The target was a copper-binding protein from Sphingobium, possibly a single domain of it. The site approached by the binder, a nanobody, combined strands, loops and a short helical stretch and was rich in methionine.

Target sequence: MSGDMKGMPGMTGMDKKAPAAKTGHGVGVITAIDPQTAKLTIQHGPMPAVGWPAMTMAFKANPPTLLRGLQVGQRIGFDVMTHGMAAEITAVRPQ

Starting nanobody: QVQLAESGGGLVQAGGSLRLSCAASGRSFRILAMGWFRQAPGKERDFVAGILVFLGEIYYADSVKGRFTITRDNYKNTLYLQMDSLKPEDTAVYYCKGLFMDKTTGEASFVWGQGTLVTVSS

Modelled complex:
Amino acid sequence: MSGDMKGMPGMTGMDKKAPAAKTGHGVGVITAIDPQTAKLTIQHGPMPAVGWPAMTMAFKANPPTLLRGLQVGQRIGFDVMTHGMAAEITAVRPQ
Amino acid sequence: QVQLAESGGGLVQAGGSLRLSCAASGRSFRILAMGWFRQAPGKERDFVAGILVFLGEIYYADSVKGRFTITRDNYKNTLYLQMDSLKPEDTAVYYCKGLFMDKTTGEASFVWGQGTLVTVSS
């Protein structure tokens, strides 16, 4: 924890740009897809790594091409990346 | 459905203190996360501090660590930001943001408040 990054000049920009990023993994059923906003609404199970109970929530997909081939009613596994209180889907897998 | 109301902003001298409040109101909701963001003139809206309720974790931007303290009153559904040792660079509009789940439907969404202005003079 007290490694090289703590003492290195020039690392302040990296430290200041991001609150601690978290990754989460979930499984759920797609309840809506909005291609114009690149959003996927998922009724998903608990995602403890990011502090979410089972719920239904809309997520922006980044990149938007992750929406390709998805259908309402489909069960998927998915990954999210959170930064502060922002969250985006970063991966989608068939279940 | 859930509404956020910030208060407590104002003008304060450098070295001074302010306490911001953000009250969440609505029917049949659960708080999953709440936090503070700020937007200085001509800049992007930046994260300041937040609490993840289920994890019990509190996070601060590096620029405010040791000076700002986030707390929450579960009974009042109110988030506070105690700002001490204020500097002119803390001047910004401060926004409350929350993640709320409807207890009846299980649907969750983010909500922003309207903002409260903090001005720190030299």

Residues are numbered sequentially along each chain, without an antibody numbering scheme. All structures and outcomes came from computational prediction, and none was confirmed by experiment.

At the start, the nanobody's CDR1 and CDR2 loops covered target V50, G51, P53 and M55, while its E57 formed a salt bridge with target K22. CDR3 ran along the strand from target M55 to M57. Target M85 lay against several binder residues, including framework F37 and CDR3 K97, which also hydrogen-bonded to its backbone. Each mutant was made from the running best and compared with it.

The first mutant, E107→T in CDR3, was predicted to bind about as well as the starting design. Glutamate and threonine both only grazed target T56, so neither charge nor length appeared to matter here. E107 stayed.

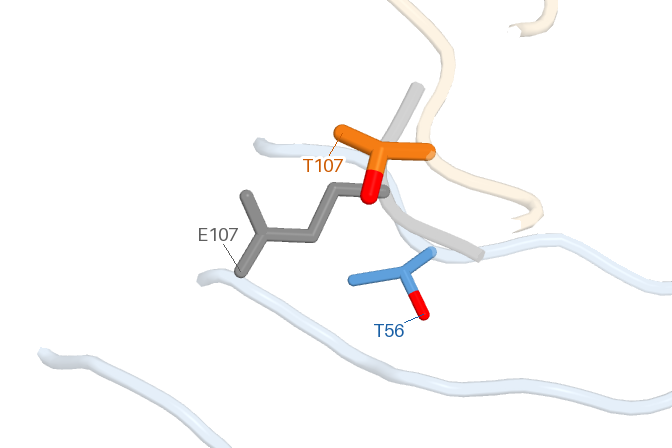
The E107→T swap beside target T56, with the old side chain gray, the new one orange and the target residue blue. Throughout, dashed lines are the polar contacts of just the one model drawn; the discussion ignores those that don't recur across predictions.

With L55→Y in CDR2, computed binding went down. Leucine had rested against target V50 and G51. Tyrosine kept those contacts and added hydrogen bonds to the backbone of target P48 and G51, but the nanobody shifted on the target. Accommodating the larger ring may have cost more than the new bonds returned, and leucine was retained.

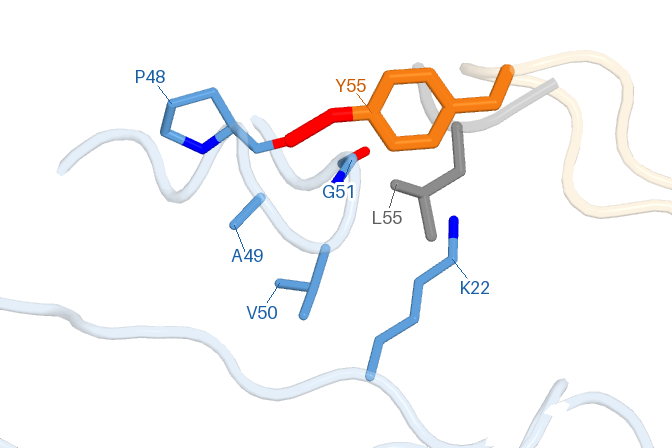
The L55→Y swap with target K22, P48, V50 and G51.

The CDR3 swap L99→Y was predicted to weaken binding greatly and was dropped. Leucine had nestled against target W52 and M57, whereas the mutant could not be placed on the target with confidence. A long, rigid ring ending in a hydroxyl was probably a poor match for this nonpolar spot.

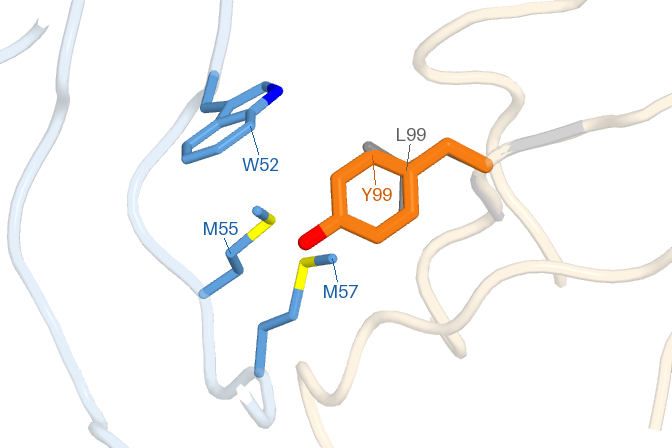
The L99→Y mutant laid onto the earlier pose, with target W52, M55 and M57.

In CDR1, L32→K gave a mutant predicted to bind far worse, so leucine stayed. It had covered target P53 and M55, and with lysine no reliable arrangement of the complex emerged. Proline and methionine offer no compensation for a charge that gives up its surrounding water, which may explain the loss.

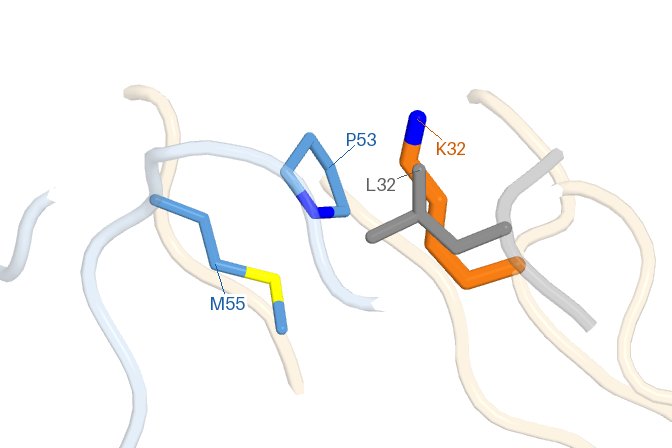
The L32→K swap beside target P53 and M55.

The CDR2 swap F54→R was predicted to strengthen binding, and this mutant became the running best. Phenylalanine had lain against target G51 and P53. Arginine preserved both contacts and, in this structure, also hydrogen-bonded to the backbone of target G51. The comparison could not separate the value of that bond from the value of removing the aromatic ring.

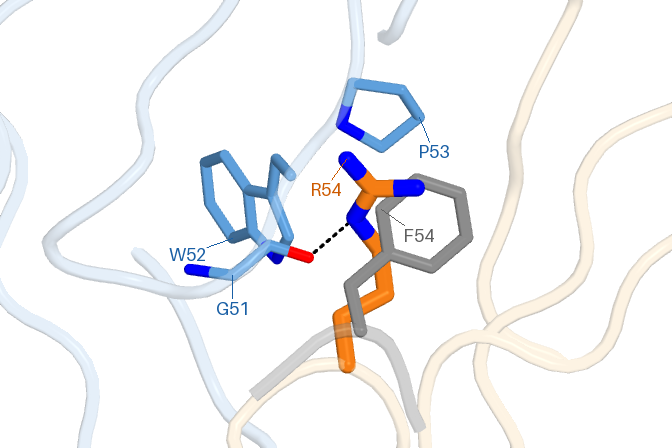
The F54→R swap with target G51, W52 and P53.

Computed binding fell sharply with L99→S in CDR3, and the swap was discarded. In place of leucine's defined contacts with target W52 and M57, there was only an uncertain placement of the nanobody. Small, polar serine had fared like bulky tyrosine, suggesting that both the size and the nonpolar character of leucine mattered.

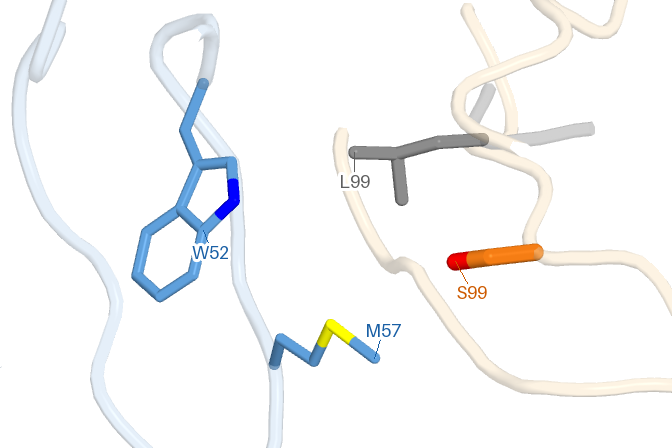
The L99→S swap beside target W52 and M57.

The mutant carrying Y59→V in CDR2 was predicted to bind more tightly. Tyrosine had hydrogen-bonded to target K22 in the starting design, but in the running best it merely brushed target A20 and K22. Valine settled against target P19 instead. A compact hydrocarbon on a proline ring plausibly served better than a large, loosely engaged side chain, and V59 was carried forward with R54.

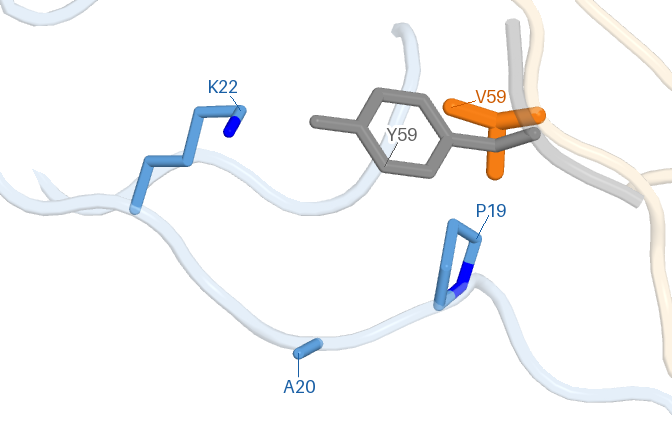
The Y59→V swap with target P19, A20 and K22.

G106→H in CDR3 left computed binding essentially unchanged. Both residues made the same backbone-to-backbone hydrogen bond with target T56. Such a bond can survive a change of side chain provided the main chain holds its shape, as it apparently did here. Glycine was kept.

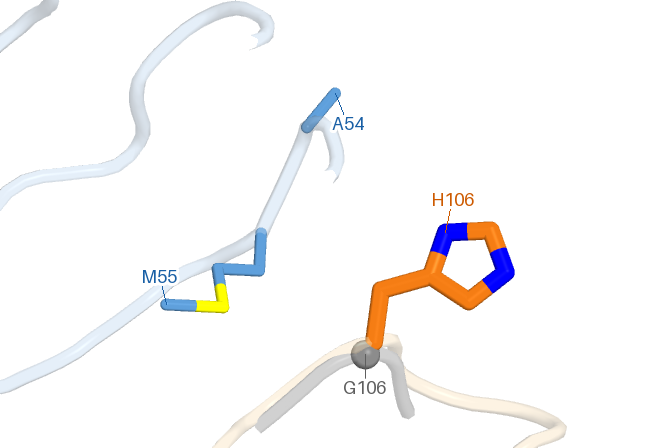
The G106→H swap near target A54 and M55.

Two positions along, A108→M was predicted to weaken binding severely and was set aside. Alanine also shared a backbone hydrogen bond with target T56, but in addition it tucked against target M55 and M57. The mutant had no dependable binding geometry. With the two backbones so close, there was probably room for a methyl group and little more.

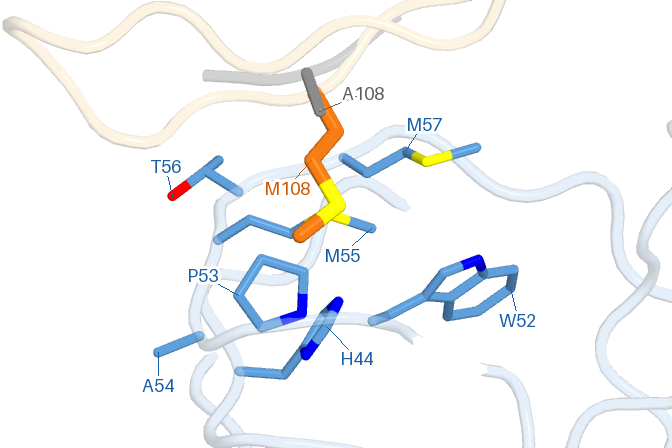
The A108→M mutant laid onto the earlier pose, with target W52, M55, T56 and M57.

The CDR1 mutant L32→F was predicted to bind much more weakly. Of leucine's partners, phenylalanine kept target P53 but lost target M55, and binder R54 also lost its contact with target P53. Together with the lysine result, this suggested that the position needed a particular shape as well as a nonpolar surface. L32 remained.

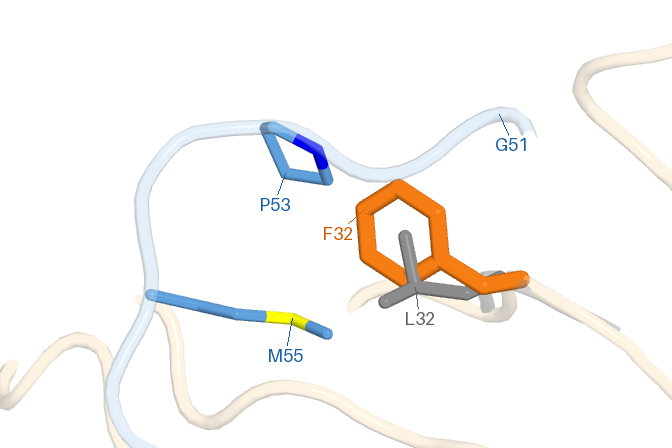
The L32→F swap with target G51, P53 and M55.

At the neighboring position, A33→E made computed binding go up. Alanine had touched target M85, whereas glutamate formed a hydrogen bond with target W52, whose indole NH is a natural donor to a carboxylate. Binder F47, in the framework, also gained contacts with target G84 and M85. The new bond and the closer framework fit may both have contributed, and E33 joined the running best.

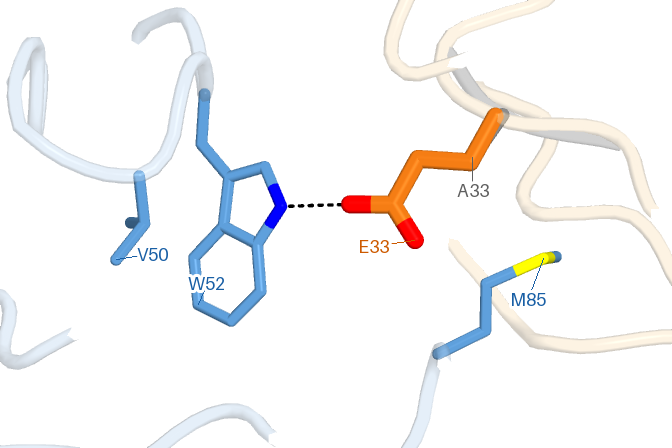
The A33→E swap with target V50, W52 and M85.

Shortening that side chain by E33→D was predicted to weaken binding. Aspartate lay against target M85 without bonding to target W52, and binder F47 lost touch with target M85. Since the charge was the same, the advantage of glutamate seemed to lie in the reach of its extra methylene. E33 was retained.

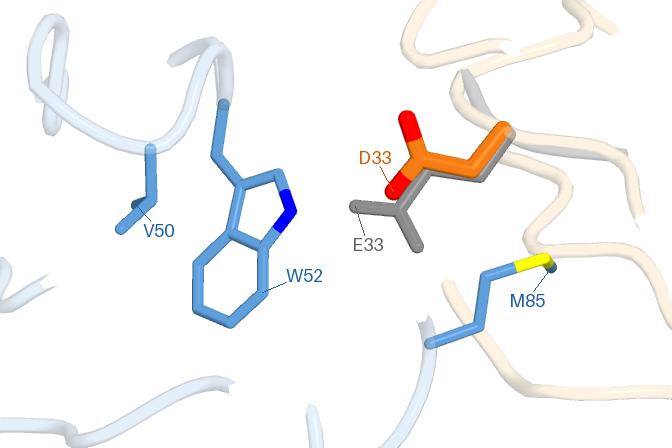
The E33→D swap with target V50, W52 and M85.

In CDR2, R54→I made no appreciable difference to computed binding, and arginine stayed. In the running best, R54 no longer showed its hydrogen bond and simply leaned on target G51 and P53, as isoleucine did. A positive charge therefore appeared unnecessary at this position.

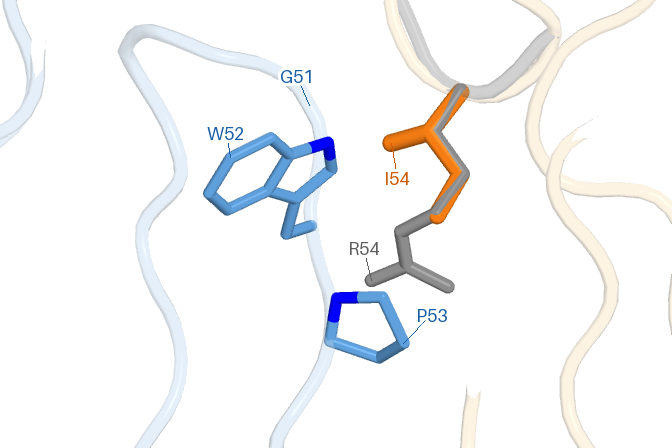
The R54→I swap near target G51, W52 and P53.

The mutant R54→V was predicted to bind about as tightly as the running best and was not adopted. Valine reached target G51 but no longer target P53. With arginine, isoleucine and valine all comparable, the earlier gain may have come from removing phenylalanine, although the contacts did not show why.

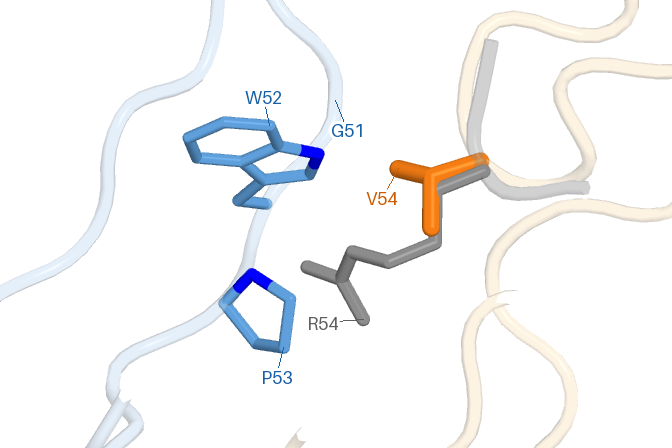
The R54→V swap near target G51, W52 and P53.

Computed binding held steady with F110→Y in CDR3. Phenylalanine had spanned target M57 and M85, while tyrosine engaged only the latter. The missing contact seemed to carry little weight, and F110 was left in place.

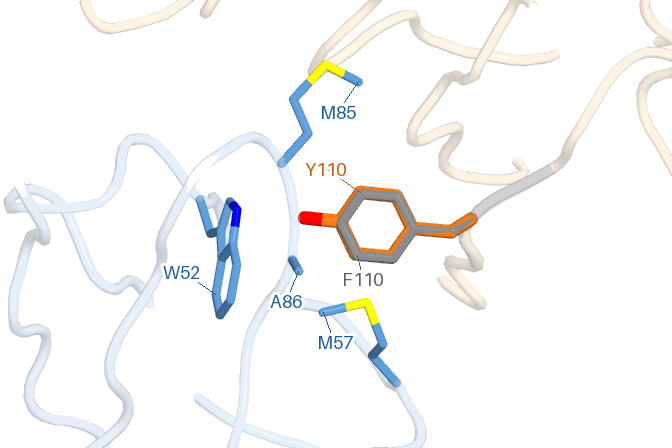
The F110→Y swap with target W52, M57, M85 and A86.

The CDR3 mutant L99→P was predicted to bind far worse and went no further. As with tyrosine and serine, replacing the leucine that met target W52 and M57 left the nanobody without a trustworthy position. Proline probably covered too little of that surface, and its ring may also have distorted the binder's backbone.

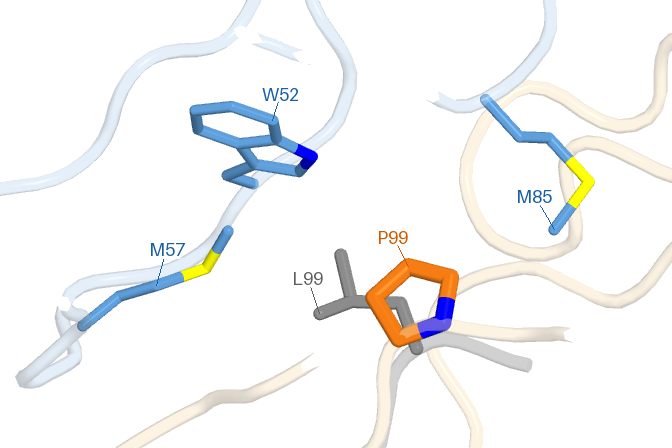
The L99→P mutant laid onto the earlier pose, with target W52, M57 and M85.

F110→D in CDR3 was predicted to leave binding about the same. Aspartate only skimmed target M57 and gave up target M85, and binder L32 lost its contact with target M55. The contacts did not explain this tolerance, which showed that a residue can sit in a modelled interface without being essential to it. The running best kept phenylalanine.

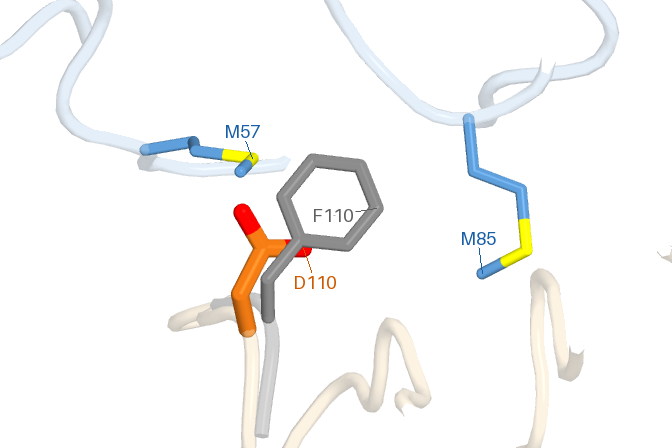
The F110→D swap beside target M57 and M85.

Trimming a CDR2 side chain by L55→A sent computed binding down. Leucine by then touched target K22, V50 and G51, whereas alanine made no lasting contact, and binder F47 parted from target M85. Leucine was retained, apparently being large enough to reach this surface without the displacement seen with tyrosine.

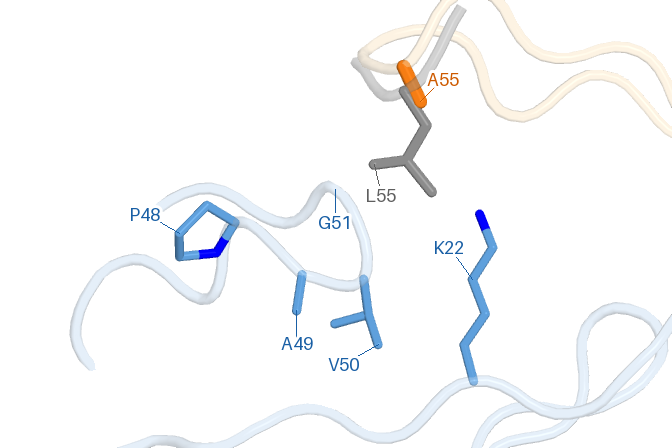
The L55→A swap with target K22, P48, V50 and G51.

The CDR1 mutant E33→R was predicted to bind more weakly. Arginine exchanged the bond to target W52 for hydrogen bonds to target T82 and the backbone of target V50 and G84, and it pressed against target T82 and M85. Binder R54 regained its bond to the backbone of target G51, while binder F47 lost target G84. These added bonds seemingly did not make up for what glutamate had provided, so E33 stayed.

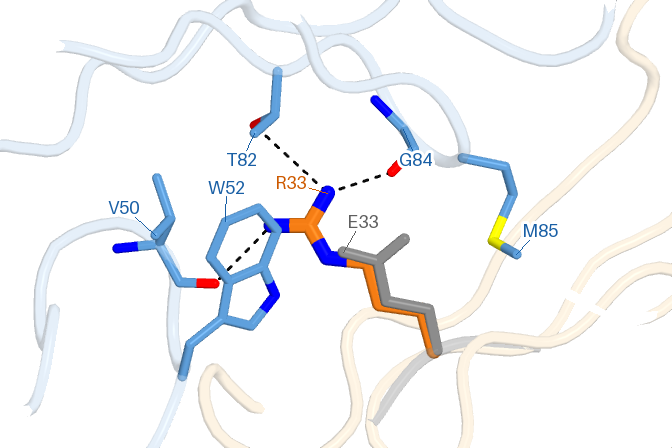
The E33→R swap with the old binder laid onto the new pose, showing target V50, W52, T82, G84 and M85.

The best design overall combined A33→E, F54→R and Y59→V. It was predicted to bind far better than the starting nanobody, and its interface was modelled with confidence.

Final nanobody: QVQLAESGGGLVQAGGSLRLSCAASGRSFRILEMGWFRQAPGKERDFVAGILVRLGEIVYADSVKGRFTITRDNYKNTLYLQMDSLKPEDTAVYYCKGLFMDKTTGEASFVWGQGTLVTVSS

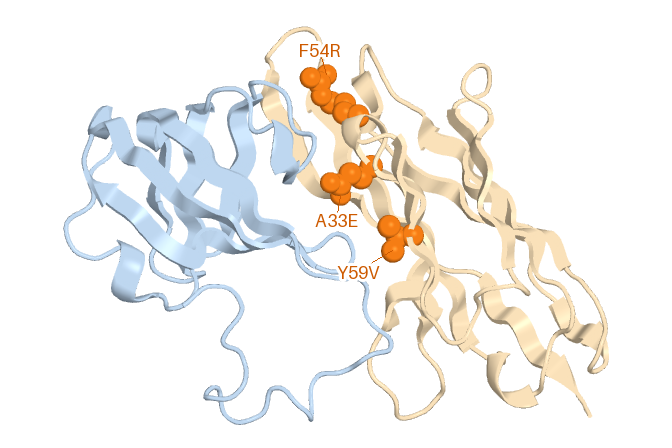
The whole final complex, with the target pale blue, the binder pale orange and the side chains that differ from the start as orange spheres.

Against this target, the predictions favored closely fitted aliphatic side chains at the core of the interface: binder L32 on target P53 and M55, binder L99 on target W52 and M57, and the small binder A108 where the backbone paired with target T56. Around that core, they favored a glutamate at binder position 33 to reach target W52, a leucine at 55 against target V50 and G51, and a compact valine at 59 against target P19. Binder position 54 accepted arginine, isoleucine or valine, and positions 106, 107 and 110 tolerated the swaps tried. Binder F37, F47, E57, K97 and M101 also made contacts, but their importance went untested.

The changes that the predictions most disfavored were a lysine or an aromatic ring at binder position 32, each tested replacement of leucine at 99, and added bulk at 108. They also disfavored, less strongly, a shorter acid or an arginine at 33, and a much smaller or larger residue at 55. Extra hydrogen bonds did not improve computed binding when they came with a disturbance of the existing fit.